Design review of a minibinder for an SseB family protein

The target is an SseB family protein from Cryobacterium.

Target sequence, possibly a single domain of the protein: MTSGSRTTTVLERAIVMARQGSLPLQALLWSLAASEVLLLSRAPFTDVGEFEPLVVERDGNRFLAVFTHSDLMQEFERPERSVVVMTGLEFFRRIPADAGITVNPGSTLGFELPALGAMDFARELTSS

Starting 64-residue binder: MNLSYFQKDKERRKLFLELASKILDKAESKDPEKTKEGFRLLKRIIARGEASEEEEKELARILQ

This is the structural model for those sequences.
């Protein structure tokens, strides 16, 4: 159980509304791009170093895991994994073309974006 | 890594998230086209790192 005193993030609000059908996917993805997210990475984040975020595999498809709050990371924490913080914008610039995204995997505050959708959105972020 | 870049983004990101929160309030009023337009505009602003005067006026109008 997470602490009842923490403030729900803008991104978490967007996820809830999208899951209820009240917010279009595009608006959710803009909220993700604008927000800070947390990752679990095997290597320390550096601008020249390795970017090895947690991968969740399902049916042969790779999804990079991101989290909206550290309270939602507990089941995935391991000693070899470090917490990295970046904006969704920075994250989308770094994902491989063949990977999807899973936000808050296993949570009611979660959603998933397949690889093609992640690639399309990353392309939109860089085209403005 | 350029830490001054992240510092400049902090102020803009804070304002951006405050505006996103107001747009989400409009989603609760069930105006999905305004919500979509507001977030589309915010996405452009965050990608560029700044808002023009015209973009600020457009966003304010959406939030009315």
């Amino acid at each position: 159980m997470t602490s009842g005193s923490r403030t729900t993030t803008v991104l978490e609000r967007a996820i809830v509304m999208a899951r209820q059908g009240s917010l279009p996917l595009q608006a959710l993805l803009w909220s993700l791009a604008a927000s800070e997210v947390l990752l679990l990475s095997r290597a320390p984040f550096t601008d020249v170093g390795e970017f090895e975020p947690l991968v969740v595999e399902r049916d042969g498809n790779r999804f990079l895991a991101v989290f909206t709050h550290s309270d939602l990371m507990q089941e995935f924490e391991r000693p070899e994994r470090s917490v990295v913080v970046m904006t969704g914008l920075e994250f989308f610039r770094r994902i491989p073309a063949d990977a999807g995204i899973t936000v808050n995997p296993g949570s009611t505050l979660g959603f998933e974006l397949p690889a093609l959708g992640a690639m399309d959105f990353a392309r939109e972020l860089t085209s403005s | 890594m350029n830490l001054s870049y992240f510092q400049k983004d902090k102020e803009r990101r804070k304002l951006f998230l405050e505006l996103a929160s107001k747009i989400l309030d409009k989603a609760e009023s069930k105006d999905p086209e305004k919500t979509k337009e507001g977030f589309r505009l915010l996405k452009r602003i965050i990608a560029r790192g700044e808002a023009s005067e015209e973009e600020e006026k457009e966003l304010a109008r959406i939030l009315q």

All structures and binding changes described here are computed predictions, not measurements.

Phe39Tyr is predicted to destabilize the complex. In the starting design, the first parent, Phe39 of the binder's third helix rests against target Ala27 and Trp30. The variant cannot be placed reliably, so its contacts are unknown, but the added hydroxyl may be hard to accommodate against this nonpolar surface.

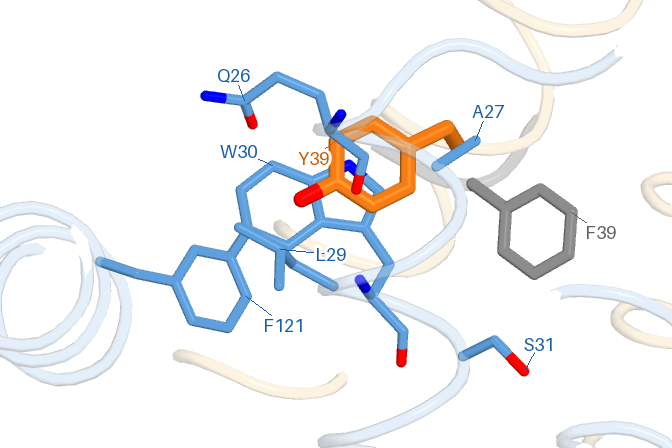
Phe39Tyr overlaid on the parent's pose near target Ala27, Trp30 and Phe121, with the old side chain in gray, the new one in orange and target residues in blue. The close-ups each come from a single predicted structure, whose polar contacts are dashed; the text follows the consensus of the predictions, so the two can differ.

Phe39His leaves predicted affinity about unchanged, and the parent stays. The smaller ring keeps target Ala27 and exchanges Trp30 for Leu23, while the binder shifts and brings its Ile46 against Trp30. That new contact may compensate for the one the ring gives up.

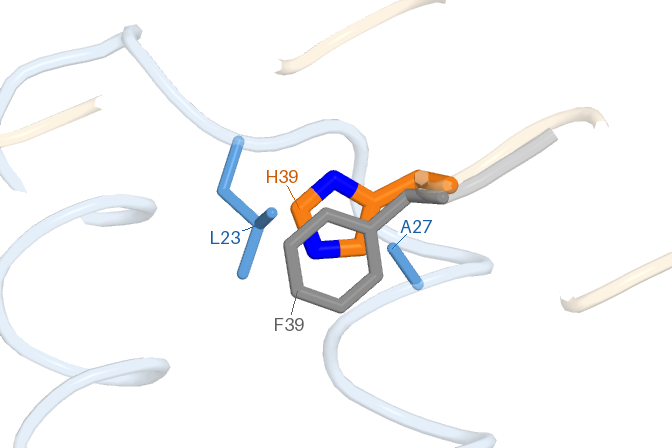
Phe39His with target Leu23 and Ala27, the parent overlaid on the new pose.

Phe6His + Leu17Ile is predicted to be tolerated, without displacing the parent. Position 6 in the first helix has no persistent target contact with either residue. In the second helix, Leu17 lies against target Ala34, whereas isoleucine only grazes Val10, Ala34, Ser35 and Glu36. The pose moves and binder Ile46 again reaches target Trp30, perhaps offsetting the looser fit.

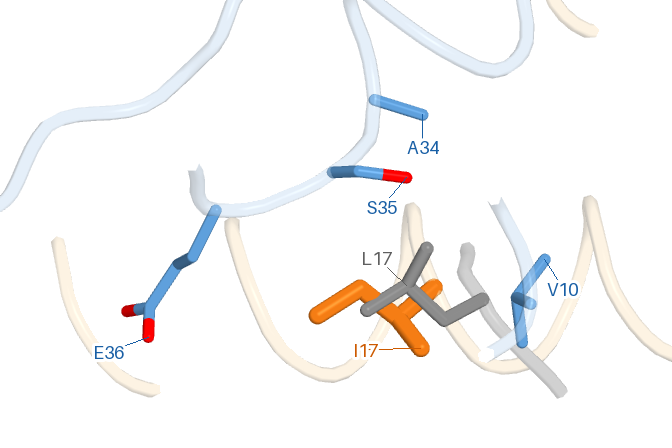
Leu17Ile beside target Val10, Ala34, Ser35 and Glu36.

With Met1Arg + Phe16Leu, the modelled interaction is about as strong as before, and neither replacement is kept. The binder's first residue has no lasting contact in either form. Leu16, in the second helix, covers target Ala34 as phenylalanine does, suggesting that an aliphatic side chain can serve here. In the shifted pose, binder Ile46 meets target Trp30 and binder Ala47 meets target Ser128.

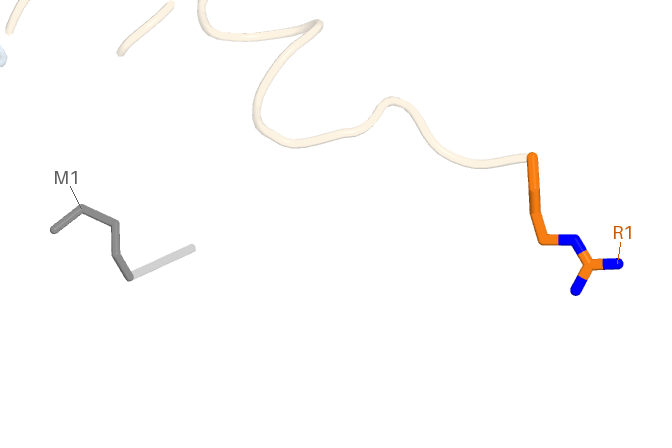
Met1Arg, the parent overlaid on the new pose, with no target residue near enough to draw.

Phe16Leu + Leu24Ala is computed to be unfavorable, and no dependable pose emerges. The parent's Leu24, in the second helix, nestles among target Val10, Arg13, Ala14 and Leu23, a space that alanine is too short to fill. Since Phe16Leu is tolerated in the previous pairing, the loss of Leu24 is the likelier cause, though it is not tested alone.

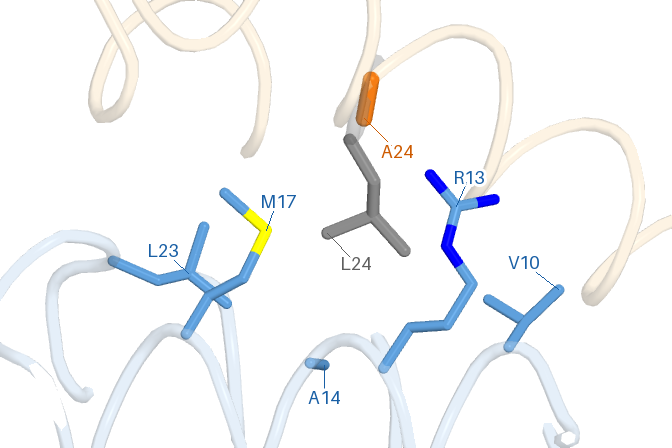
Leu24Ala overlaid on the parent's pose among target Val10, Arg13, Ala14, Met17 and Leu23.

Ser21Gly + Ser52Thr is computed to be neutral, so the parent remains. Binder Ser21, in the second helix, hydrogen bonds to target Arg13, and glycine keeps a bond to that residue through its backbone. The serine hydroxyl therefore seems dispensable. Loop position 52 stays clear of the target as either serine or threonine.

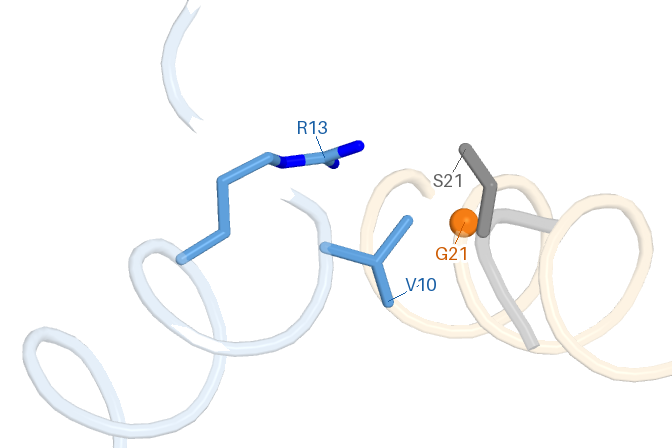
Ser21Gly near target Val10 and Arg13.

Pro32His is predicted to stabilize the complex greatly, and this variant becomes the parent. Pro32, at the start of the binder's third helix, makes no sustained contact, while histidine reaches Ser22 in a target loop. A polar ring suits such a neighbor, but this contact alone seems small for so large a gain. Removing proline may also change how the helix sits.

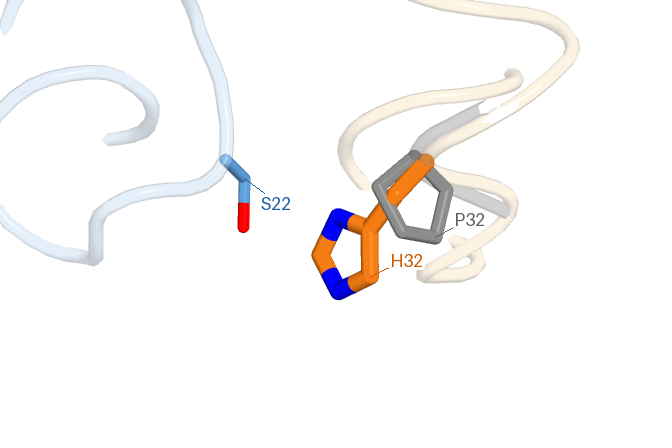
Pro32His with target Ser22, the earlier binder overlaid on the new pose.

For Phe6Leu + Phe39Ile, predicted affinity decreases. In the current parent, binder Phe6 lies across target Trp30, Ala33 and Ala34, and binder Phe39 touches target Leu23 and Ala27. Leu6 loses its hold, and Ile39 keeps only Ala27. As the pose shifts, binder Met1 and Phe16 leave target Trp30 and binder Gln7 leaves target Leu89. New contacts, including a salt bridge from binder Arg13 to target Glu36, apparently do not make up for the lost nonpolar coverage. The pair is dropped.

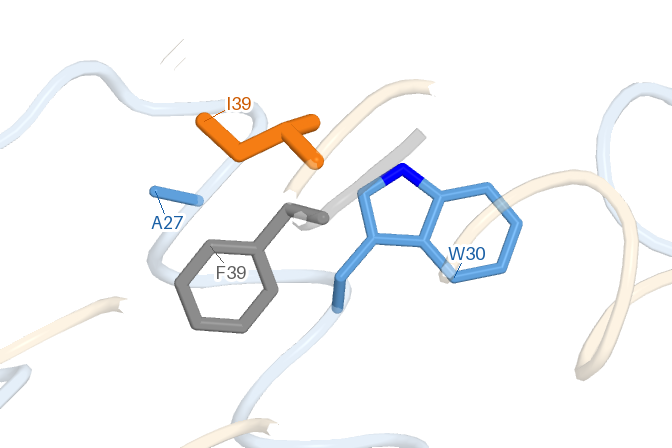
Phe39Ile with target Ala27 and Trp30, the parent overlaid on the new pose.

Glu28Pro + Phe39Met is predicted to be severely damaging, and the variant has no trustworthy placement. Binder Glu28 normally forms a salt bridge with target Arg13 and leans on Met17. Proline removes that charge and could distort the second helix, while methionine replaces the ring that meets target Leu23 and Ala27 with a flexible chain. Either replacement could contribute.

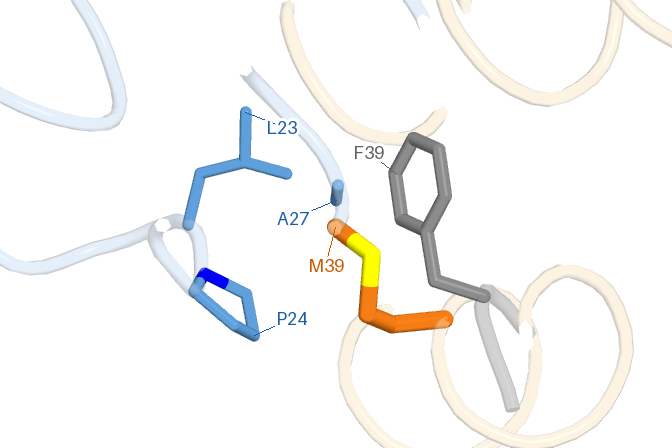
Phe39Met overlaid on the parent's pose near target Leu23, Pro24 and Ala27.

The modelled interaction gets weaker with Phe16Met + Lys43Arg. Binder Phe16 spans target Trp30 and Ala34, but methionine keeps only Ala34. In the third helix, Lys43 pairs with target Glu124, whereas arginine lies against Trp30 instead. The binder moves, and its Met1, Leu3 and Gln7 lose target Trp30, Leu125 and Leu89, respectively. Binder Arg13 gains salt bridges to target Glu36 and Glu90, but these seem a poor exchange for the lost packing. The parent stays.

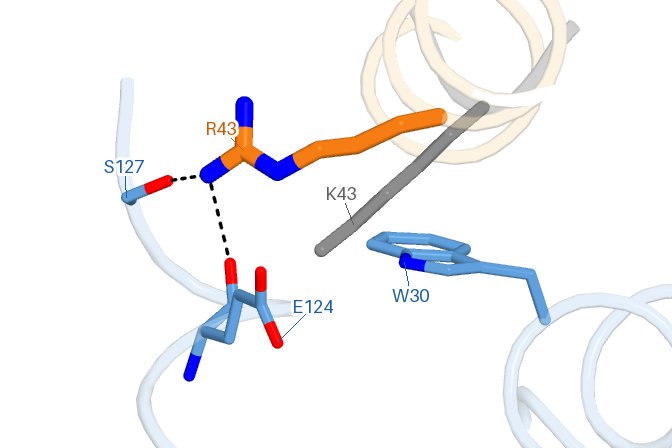
Lys43Arg with target Trp30, Glu124 and Ser127, the parent overlaid on the new pose.

Predicted affinity increases sharply with Gln7Met + Lys36Asn, which becomes the parent. In the first helix, Gln7 touches target Leu89, while methionine settles on Ala34, a good match for a nonpolar chain. Asn36, in the third helix, brushes target Pro24 where lysine has no regular partner. Binder Leu3 gains target Trp30 and Phe121, and binder Ser4 forms a backbone-to-backbone hydrogen bond with target Leu125, although binder Met1 leaves Trp30 and Phe39 leaves target Leu23. A better-seated first helix may explain the gain, but neither replacement can be credited alone.

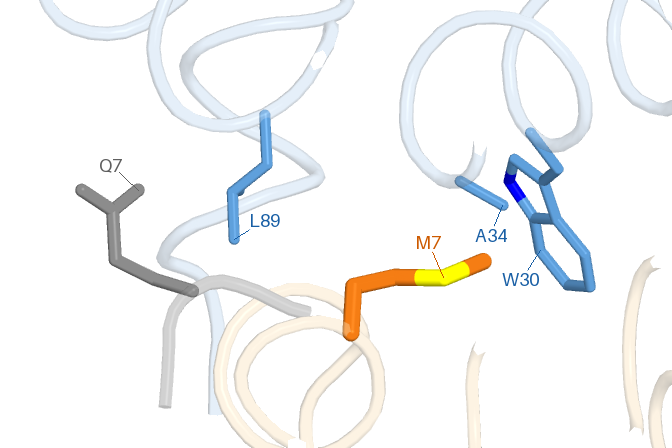
Gln7Met with target Trp30, Ala34 and Leu89, the earlier binder overlaid on the new pose.

Phe16Tyr is computed to be unfavorable and is not kept. Binder Phe16 now covers target Trp30, Ser31 and Ala34. Tyrosine keeps Trp30 and Ser31 and adds a hydrogen bond to the backbone of target Ala27, but it loses Ala34. Satisfying the hydroxyl may draw the ring away from a nonpolar contact that is worth more.

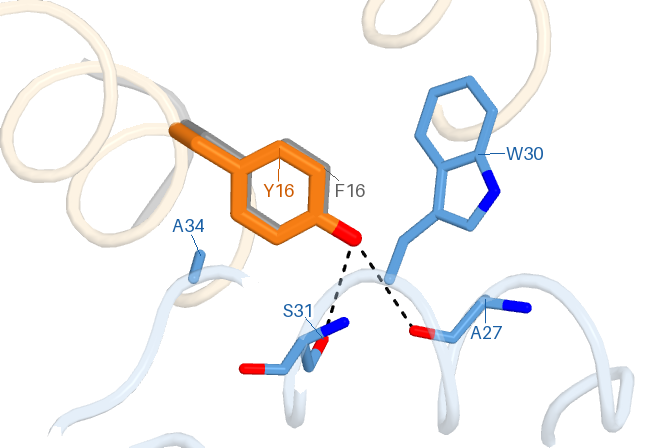
Phe16Tyr among target Ala27, Trp30, Ser31 and Ala34.

Asn2Phe + Leu17Trp is predicted to destabilize the complex severely, leaving no credible pose. In the parent, Asn2 in the binder's opening loop lies against target Ser127 and Ser128, and binder Leu17 fits against target Val10 and Ala34. Tryptophan may be too bulky for a site that accepts leucine or isoleucine, and phenylalanine may suit the polar serines poorly. Their effects cannot be separated.

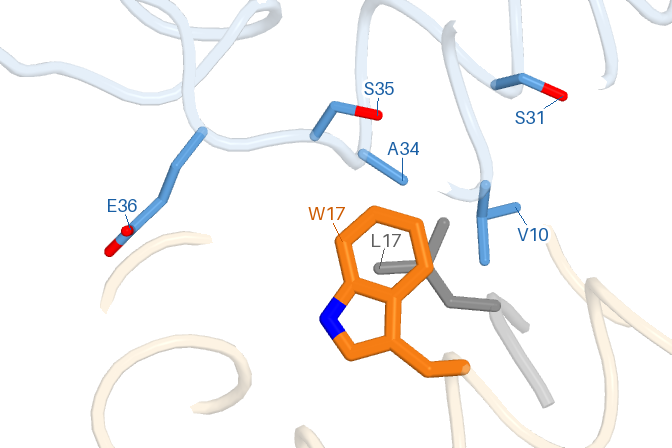
Leu17Trp near target Val10, Ser31, Ala34, Ser35 and Glu36.

Met7Phe + Lys8Arg is predicted to be advantageous and is carried forward as the parent. Where binder Met7 touches only target Ala34, phenylalanine spreads over Trp30, Ala33 and Ala34, the patch that Phe6 covers in an earlier parent. Next along the helix, Lys8 sits near the like-charged target Arg93, while arginine lightly touches Leu89. Broader aromatic packing is a plausible source of the gain, though relief of charge repulsion may share in it.

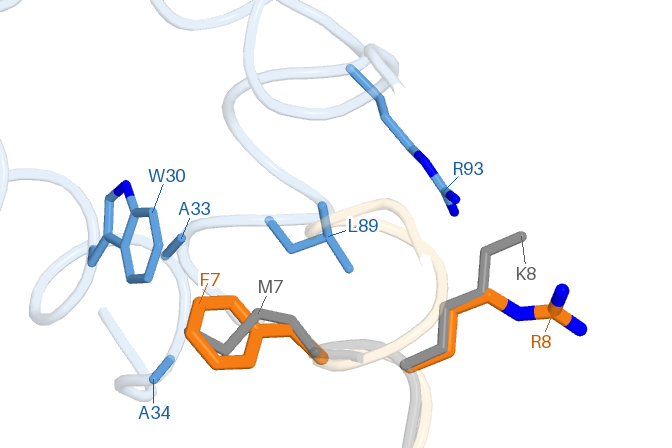
Met7Phe and Lys8Arg with target Trp30, Ala33, Ala34, Leu89 and Arg93.

With Arg40Glu, predicted affinity decreases and the parent is retained. This third-helix position has no consistent target contact with either charge, so local contacts do not explain the result. Elsewhere, binder Asn2, Ser4 and His32 lose packing against target Thr126, Leu125 and Ser22, respectively, while binder Leu3 gains target Glu124. Any effect appears to be indirect.

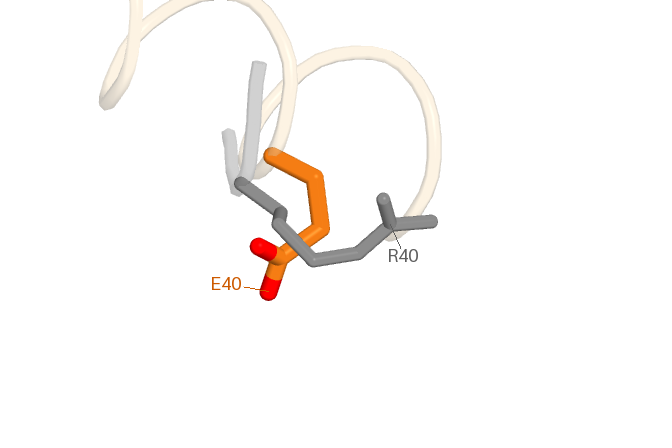
Arg40Glu, with no target residue within drawing range.

Ser21Gly + Arg40Glu is predicted to be tolerated but brings no gain, so the parent stays. Gly21 gives up the side-chain hydrogen bond to target Arg13 and keeps the backbone one. Glu40 again stays off the target, and binder Ser4 loses its packing with target Leu125. The contacts do not show why this pair fares better than Arg40Glu alone, which argues against a firm rule about charge at position 40.

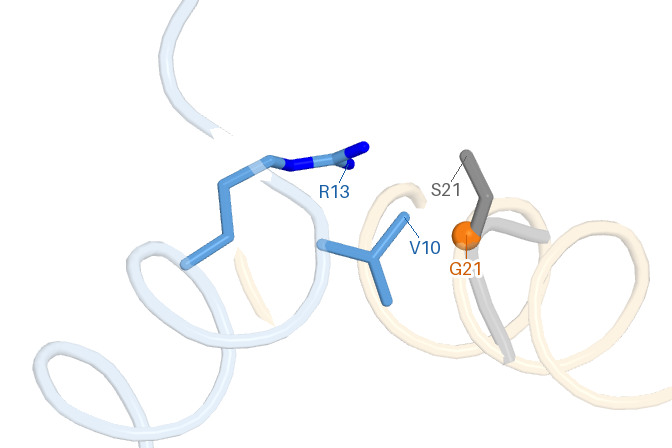
Ser21Gly beside target Val10 and Arg13.

Arg8Glu makes the modelled interaction weaker and is dropped. Locally it looks attractive: binder Arg8 only skims target Leu89, while glutamate rests against Leu89 and Arg93 and forms a salt bridge with the latter. Binder Leu3 and Phe39 also gain target Glu124 and Pro24. However, binder Ser4 loses packing with target Leu125, His32 leaves target Ser22, and Lys43 loses its hydrogen bond to target Gln26. The new ion pair may come at the expense of the fit elsewhere.

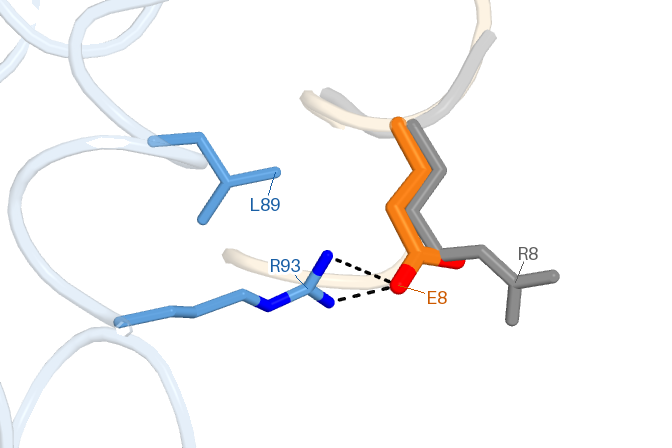
Arg8Glu with target Leu89 and Arg93.

Ala27Ile + Thr35Ile is computed to be strongly unfavorable. Binder position 27, in the second helix, touches target Met17 as either residue, so the extra bulk adds no partner. In the third helix, Thr35 skirts target Ser22, Leu23 and Pro24, but isoleucine holds none of them. Binder Leu3 leaves target Trp30, Ser4 loses packing with target Leu125, and Ser21 loses its backbone bond to target Arg13, despite new contacts with target Glu124 and Leu23. Crowding by either isoleucine could be unsettling the wider interface, and both are dropped.

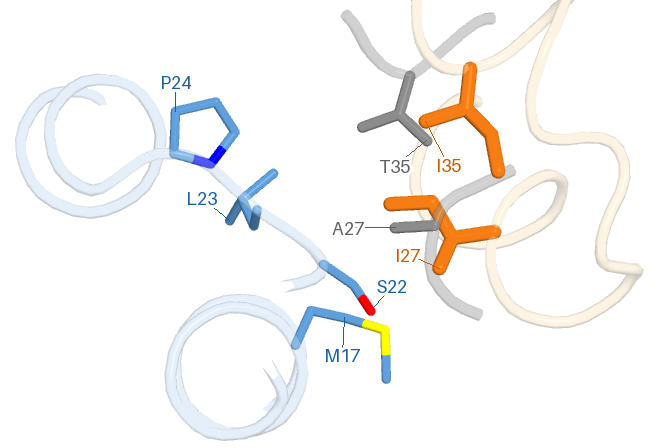
Ala27Ile and Thr35Ile near target Met17, Ser22, Leu23 and Pro24.

The best design overall is the parent produced by Met7Phe + Lys8Arg, which differs from the start by Gln7Phe + Lys8Arg + Pro32His + Lys36Asn. Its predicted affinity is far higher than that of the starting design, and its interface is modelled with confidence.

Final sequence: MNLSYFFRDKERRKLFLELASKILDKAESKDHEKTNEGFRLLKRIIARGEASEEEEKELARILQ

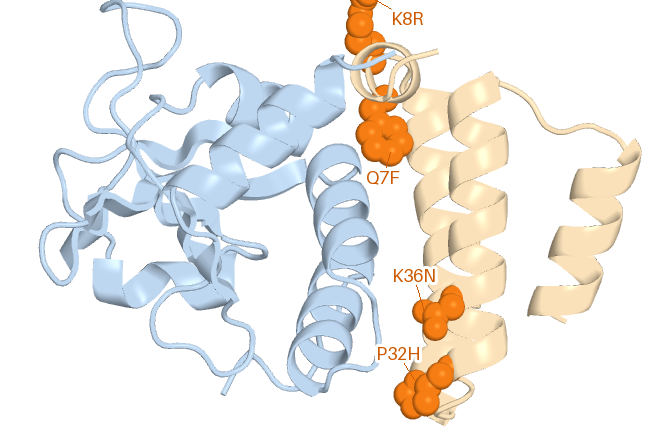
The whole final complex, with the target in pale blue, the binder in pale orange and the side chains that differ from the start as orange spheres.

For this target, the predictions favor broad nonpolar coverage of the helical surface around its Trp30 and Ala34. Binder Leu3, Phe7, Phe16, Phe39, Lys43 and Ile46 gather around Trp30, with Leu3 also reaching target Phe121 and Leu125. Phenylalanine is the best-supported choice at binder positions 7, 16 and 39, although leucine at 16 and histidine at 39 are tolerated in the starting background. Position 17 suits a medium-sized aliphatic side chain.

At a second patch, the predictions favor binder Leu24 against target Val10, Arg13, Ala14, Met17 and Leu23, with acidic residues at binder positions 25 and 28 pairing with target Arg13. Around the edges, the preferred design has His32 against target Ser22, Lys43 hydrogen bonded to target Gln26, and the Ser4 backbone bonded to target Leu125. Position 21 can do without a side chain.

The predictions argue against tyrosine at binder positions 16 and 39 and glutamate at 8. With less certainty, because they appear only in pairs, they also discourage alanine at 24, proline at 28, tryptophan at 17 and isoleucine at 27 or 35. An added hydrogen bond or salt bridge is not favored when it costs existing packing.